The target was the DM10 domain of bovine EF-hand domain-containing family member C2: ISNTLRFFAKLITHKCADVERMFVISYFLSDDTISVFEPIERNSGYTGGMFLKRVRVKKPGQEVFKSEFSEYIKAEELYVGAKVNVNGYLFFLVNADEYTLNYMERNS

The starting binder was a nanobody, numbered sequentially along its chain: QVQLVETGGGLVQPGGSLRLSCTASGFTLRKYNMNWVRQAPGKGLEWLSGIIGNVDSGYYVDSVKGRFTISRDNAKNTLYLQMNSLQPDDTAVYFCARQRFNVDRLRLYFDYWGQGTQVTVSS

Here is the predicted structure of the unmutated complex.
Amino acid sequence: ISNTLRFFAKLITHKCADVERMFVISYFLSDDTISVFEPIERNSGYTGGMFLKRVRVKKPGQEVFKSEFSEYIKAEELYVGAKVNVNGYLFFLVNADEYTLNYMERNS
Amino acid sequence: QVQLVETGGGLVQPGGSLRLSCTASGFTLRKYNMNWVRQAPGKGLEWLSGIIGNVDSGYYVDSVKGRFTISRDNAKNTLYLQMNSLQPDDTAVYFCARQRFNVDRLRLYFDYWGQGTQVTVSS
Repeated sequence: ISNTLRFFAKLITHKCADVERMFVISYFLSDDTISVFEPIERNSGYTGGMFLKRVRVKKPGQEVFKSEFSEYIKAEELYVGAKVNVNGYLFFLVNADEYTLNYMERNS
Repeated sequence: QVQLVETGGGLVQPGGSLRLSCTASGFTLRKYNMNWVRQAPGKGLEWLSGIIGNVDSGYYVDSVKGRFTISRDNAKNTLYLQMNSLQPDDTAVYFCARQRFNVDRLRLYFDYWGQGTQVTVSS
């Protein structure tokens, strides 16, 4: 049983086809892992599903370091209005669910 | 416990200006996506403008771009809508609304609304 932060997110991108894509970013407080899910949209040309399976995500520039010495994305970096780089993809966090917003209110 | 209270409506002549205020209590306004929505007599709800939490810039429906400006004062926990160049078809009840994401339905929705403030534009 883990507490999960959930954000509605959009890609920051120059590609017109990607501008309308929608994502749900989940941060699992129990183990600091992240998943990214793309809901299926009819007639969008995208199949949807798991864009990123649950994993700890290194911060940008940490790719050259061993896993035990790397810096990883943490909960404090995720809030409504933030820009978050997940494996080279820049996401804008547009909104969040009730649990997440209550968590953010409590932990500001 | 959450409350939104709109003020600043009234009667104005065509071409005039008004500033609407929405004072929030029970939550920190800056952390939430906030929106202005209006309802003209006998018509449905029309979304006008929104502002993303922790972001100072707003976004607008095309019909009000350049005339309306959304902003907030974090110290007063208050959202504003500056309305310029008002025309008779801007006559409506204006609401502020707090937006949230429903992850189970994959939809944005408004969970709290103010009572509204009347704006009437007429000669």

Every structure and binding outcome described here was predicted by computation, and none was measured.

The first mutant, T28V/G53W/N54M, was a far poorer predicted binder than the starting nanobody, which remained the template. Originally, T28 in CDR1 hydrogen-bonded to target E105 through both backbone and side chain. In CDR2, N54 bonded to the backbone of target V80, while G53 only grazed target V80 and G81. The mutant could not be placed reliably on the target. Loss of the polar side chains or crowding by tryptophan may have been responsible, but the swaps were not tested separately.

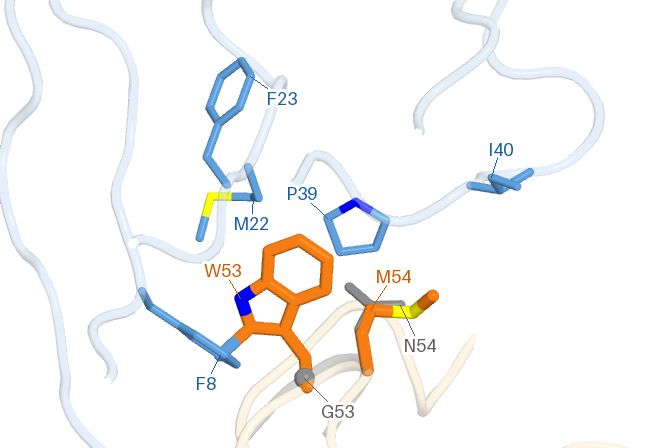
G53W/N54M with target F8, M22, F23, P39 and I40, the old binder overlaid on the new pose (old side chains gray, new ones orange, target residues blue). These views use one predicted model apiece and draw its polar contacts as dashes; a bond that most other predictions lack is treated as absent in the text.

Q99E/R100M, in CDR3, improved predicted binding and became the template. E99 kept the side-chain hydrogen bond to target N95 but not the backbone one, and M100 rested against target E98 and L101 as arginine had. Binder Y32 gained a hydrogen bond to target E105, and binder D104 a salt bridge to target R6, although binder F101 lost several contacts. Methionine may have suited the nonpolar L101 better than arginine did, but either swap could have supplied the gain.

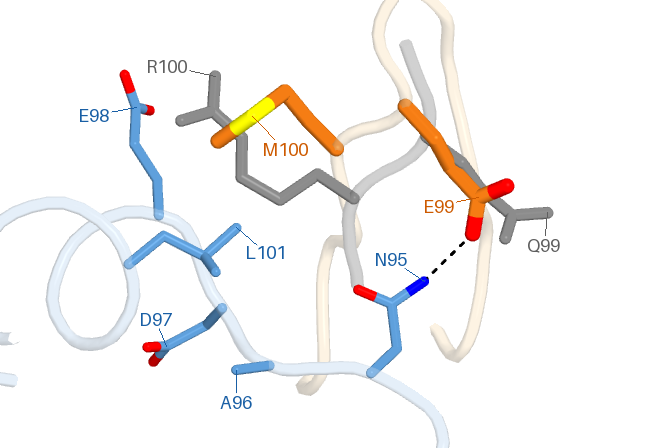
Q99E/R100M with target N95, A96, D97, E98 and L101.

N33Y/F101L/L106M was predicted to weaken binding greatly and was dropped. In the template, N33 hydrogen-bonded to the backbone of target V94, F101 lay against target F8 and N95, and L106 met target F8 and P39. No dependable binding mode emerged for the mutant. Leucine may have filled the aromatic ring's space poorly, or tyrosine may have been too large for position 33.

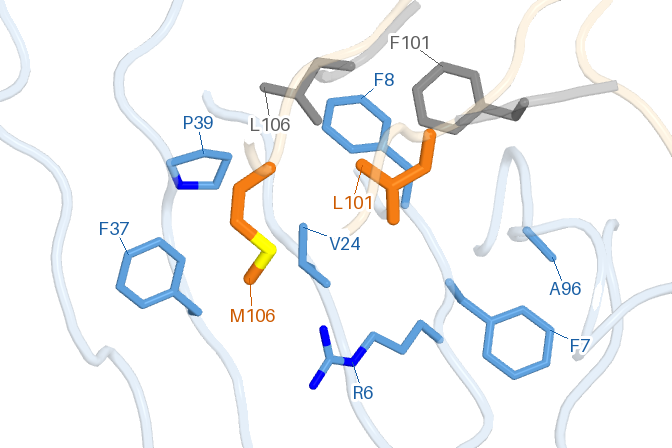
F101L/L106M with target R6, F7, F8, V24, F37, P39 and A96.

T28K/E99N was probably inferior by the score, so the template was kept. K28 retained the backbone hydrogen bond to target E105 but lost the one from the threonine hydroxyl, and it formed no salt bridge despite its complementary charge. N99 bonded to target N95 through its backbone as well as its side chain. Binder Y32 also lost its bond to E105, so poorer hydrogen bonding around that glutamate was a plausible cost.

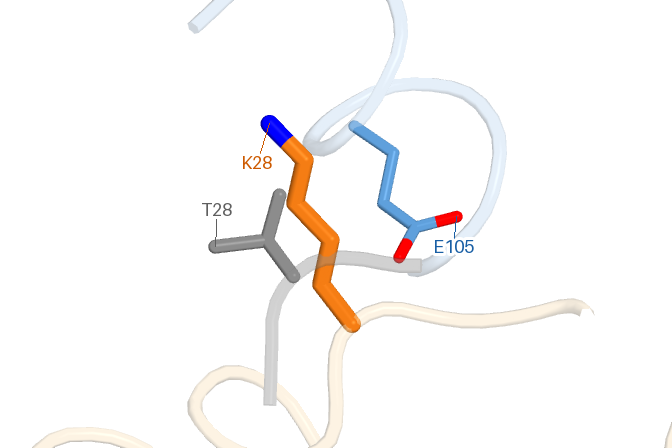
T28K with target E105.

With Y32F/V103N, predicted binding was sharply reduced, and neither swap was retained. F32 still touched target L101 but lacked the hydroxyl that had bonded to target E105. Binder T28 lost its bonds to E105 too, while binder K31 gained a salt bridge there. N103 stayed against target R6 and D97 and hydrogen-bonded to R6, but gave up valine's contact with target V24. The new polar interactions apparently did not offset these losses.

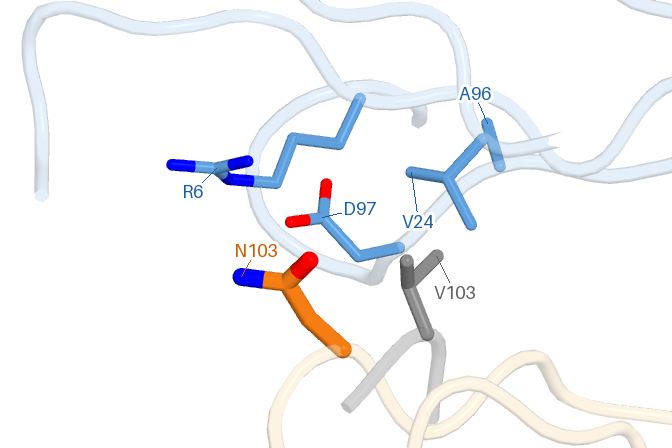
V103N with target R6, V24, A96 and D97.

The V55A/L106S mutant was predicted to bind far more weakly and was set aside. Template V55 had covered target G81 and F92, and L106 had lain against target F8 and P39. Both swaps shortened nonpolar side chains that met aromatic rings, which likely buried less hydrophobic surface, although the mutant's position was too uncertain to show this.

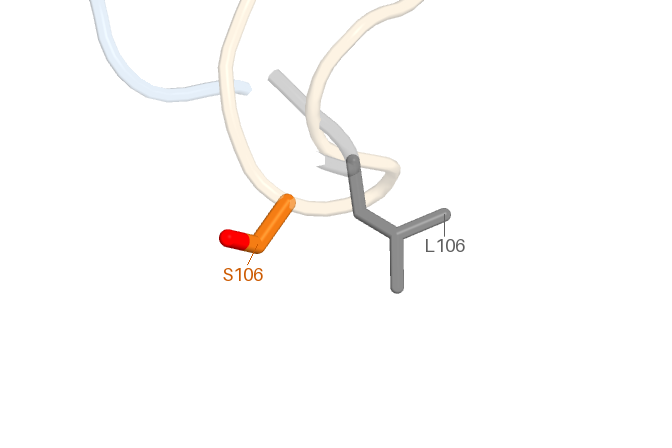
L106S, with the old binder overlaid on the new pose and no target residue near enough to draw.

G53A/M100V left predicted binding essentially unchanged, and the template stood. The added methyl of A53 settled against target V80, whereas V100 kept target L101 but no longer reached E98. Elsewhere, binder F101 regained target F7 and V24, and binder V55 lost target G81 and F92. These gains and losses may have cancelled out.

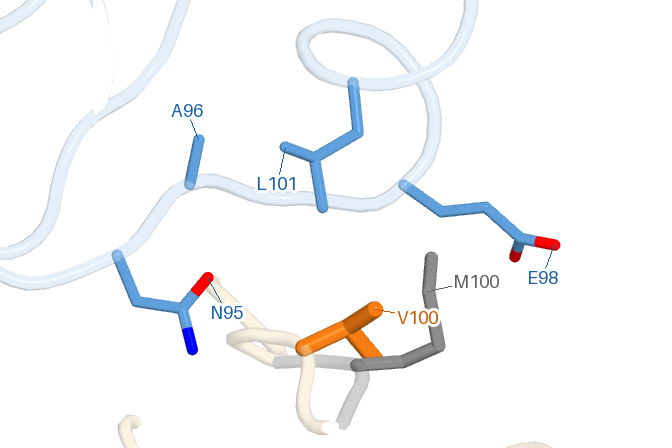
M100V with target N95, A96, E98 and L101.

G53Y/M100H was far inferior by the score and was discarded. It put rings in place of the glycine beside target V80 and G81 and the flexible methionine on target E98 and L101, and it yielded no trustworthy complex. Together with the earlier tryptophan and alanine mutants, this suggested that position 53 had room only for a small residue, although histidine could also have contributed.

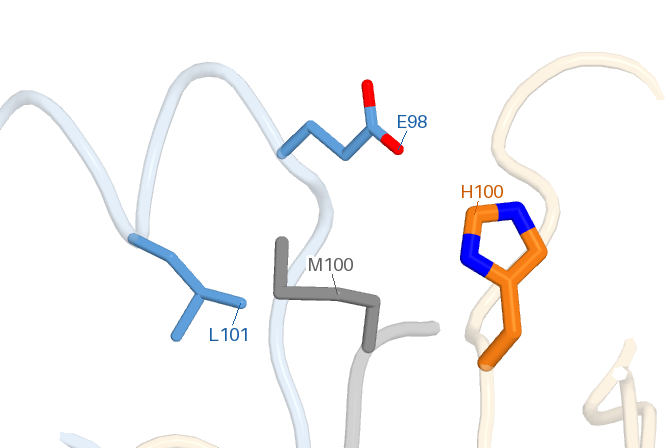
M100H with target E98 and L101.

For Y32E/N33M, predicted binding was greatly reduced, leaving the template in place. The swaps removed the tyrosine that touched target L101 and bonded to E105, along with the asparagine that bonded to the backbone of target V94. New contacts could not be assigned with confidence. A glutamate at position 32 would be expected to cover L101 poorly and to repel E105.

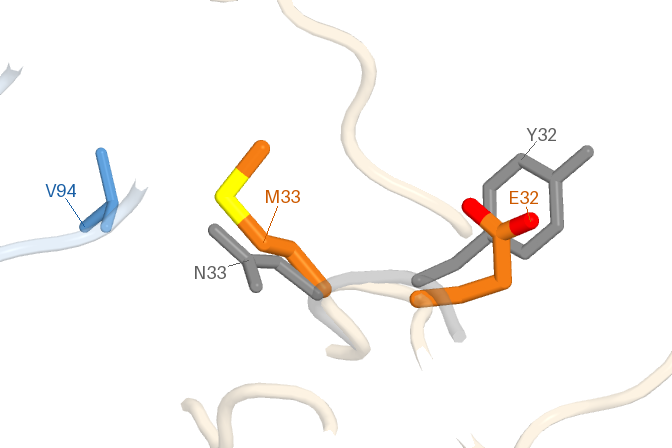
Y32E/N33M with target V94, the old binder overlaid on the new pose.

K31F/N33S/G53A was a better predicted binder and replaced the template. K31 had hydrogen-bonded to target S108 and the backbone of M104, whereas F31 lay across target M104, E105 and S108. S33 gave up the bond to target V94 and only brushed the surface, and A53 met target V80. Binder F101 recovered target F7 and V24, while the salt bridge from binder D104 to target R6 disappeared. Aromatic packing at the end of the target helix may have outweighed the lost polar contacts, though no swap was isolated.

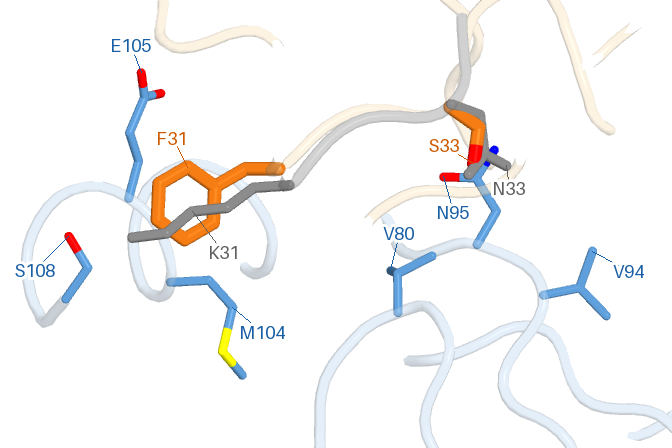
K31F/N33S with target V80, V94, N95, M104, E105 and S108.

F31L/N102D was about level with the new template by the score and was not adopted. L31 kept target E105 but not M104 or S108, and binder position 102 made no lasting target contact as either asparagine or aspartate. The smaller footprint at position 31 carried no evident cost.

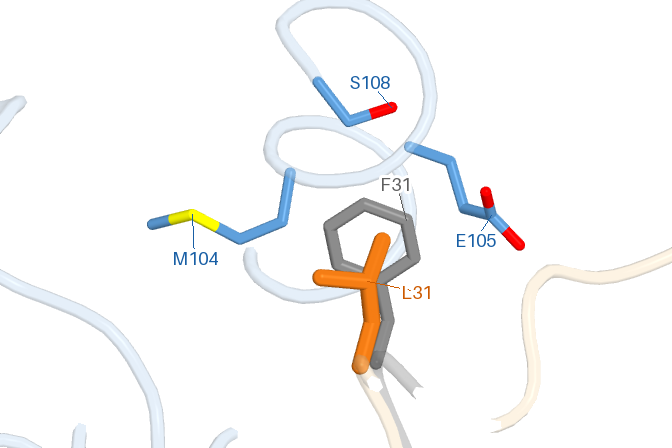
F31L with target M104, E105 and S108.

A53G/M100I was predicted to strengthen binding and was carried forward as the template. Restoring glycine loosened the contact with target V80, and I100 touched target L101 without reaching E98. Binder E99 now bonded to target N95 through its backbone instead of its side chain. Binder F31 lost target M104, binder V55 lost target F92, and binder D111 came near the similarly charged target E98. These contacts did not explain the improvement.

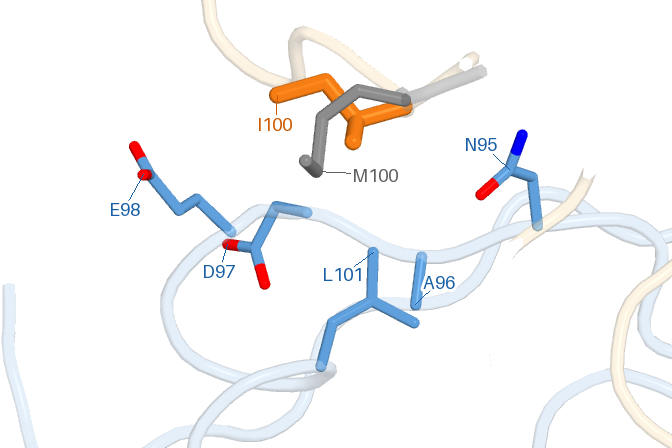
M100I with target N95, A96, D97, E98 and L101.

After F31I/I52L/V103I, predicted binding was much the same, and the template was retained. I31 contacted target M104 and E105 rather than E105 and S108, L52 took over isoleucine's place on target F92, and I103 reached target D97 as well as R6. These positions appeared to tolerate exchanges among nonpolar side chains.

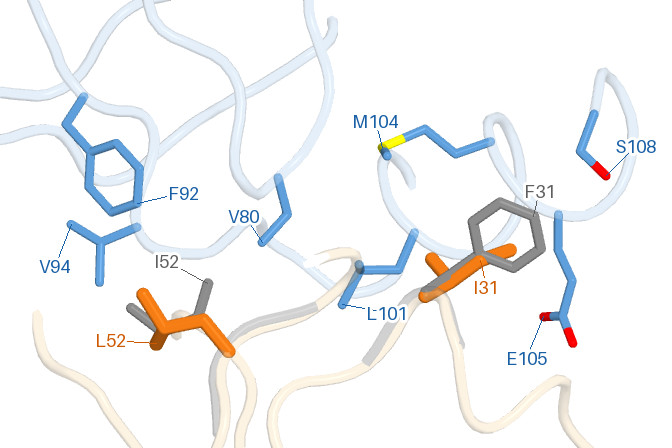
F31I/I52L with target V80, F92, V94, L101, M104, E105 and S108.

I52W/V103K was predicted to bind about as tightly as the template and did not replace it. W52 extended from target F92 to V94, and K103 lay along target R6 and D97 without forming a salt bridge. Binder S33 gained a hydrogen bond to the V94 backbone, while binder T28 lost its packing against target E105. Both larger side chains were accommodated, with no net benefit.

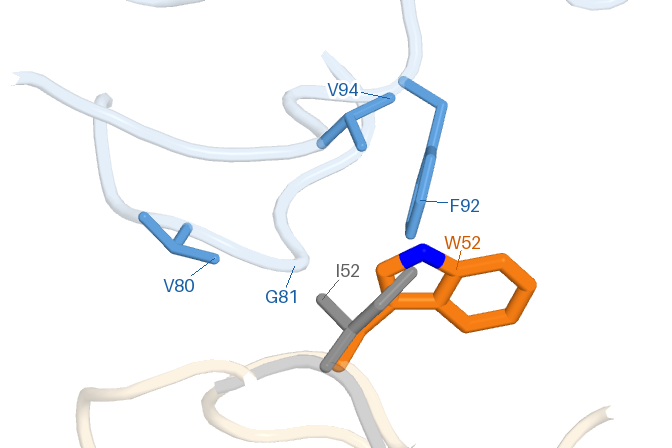
I52W with target V80, G81, F92 and V94.

The best design overall carried K31F/N33S/Q99E/R100I relative to the start. It was a far better predicted binder than the starting nanobody, and its interface was modelled with confidence.

Its sequence was: QVQLVETGGGLVQPGGSLRLSCTASGFTLRFYSMNWVRQAPGKGLEWLSGIIGNVDSGYYVDSVKGRFTISRDNAKNTLYLQMNSLQPDDTAVYFCAREIFNVDRLRLYFDYWGQGTQVTVSS

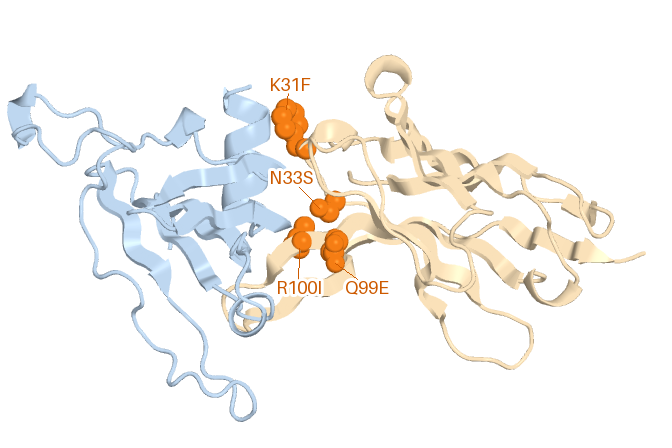
The whole final complex, with the target pale blue, the binder pale orange and the side chains that differ from the start shown as orange spheres.

Taken together, the predictions favored a binder that combined hydrogen bonds to the target helix with nonpolar cover of the strands. In CDR1, this meant the hydroxyl-bearing T28 and Y32 directed at target E105, with the tyrosine ring on L101, alongside a hydrophobic residue at 31 and a small polar one at 33. In CDR2, it meant a hydrophobic residue at 52 on target F92, glycine or alanine at 53, N54 bonded to the backbone of target V80, and valine kept at 55. In CDR3, the favored arrangement had E99 bonded to target N95, a nonpolar residue such as isoleucine at 100 on target L101, and F101 among target F7, F8, V24, N95 and A96. Binder L106 and L108 covered target P39 and F8, respectively, and binder position 103 accepted valine, isoleucine or lysine.

The predictions disfavored mutants with bulky residues at binder positions 33 or 53, without the hydroxyls at 28 or 32, or with smaller side chains at 55, 101 or 106. Each of these cautions came from swaps made in combination, so their individual costs remained uncertain.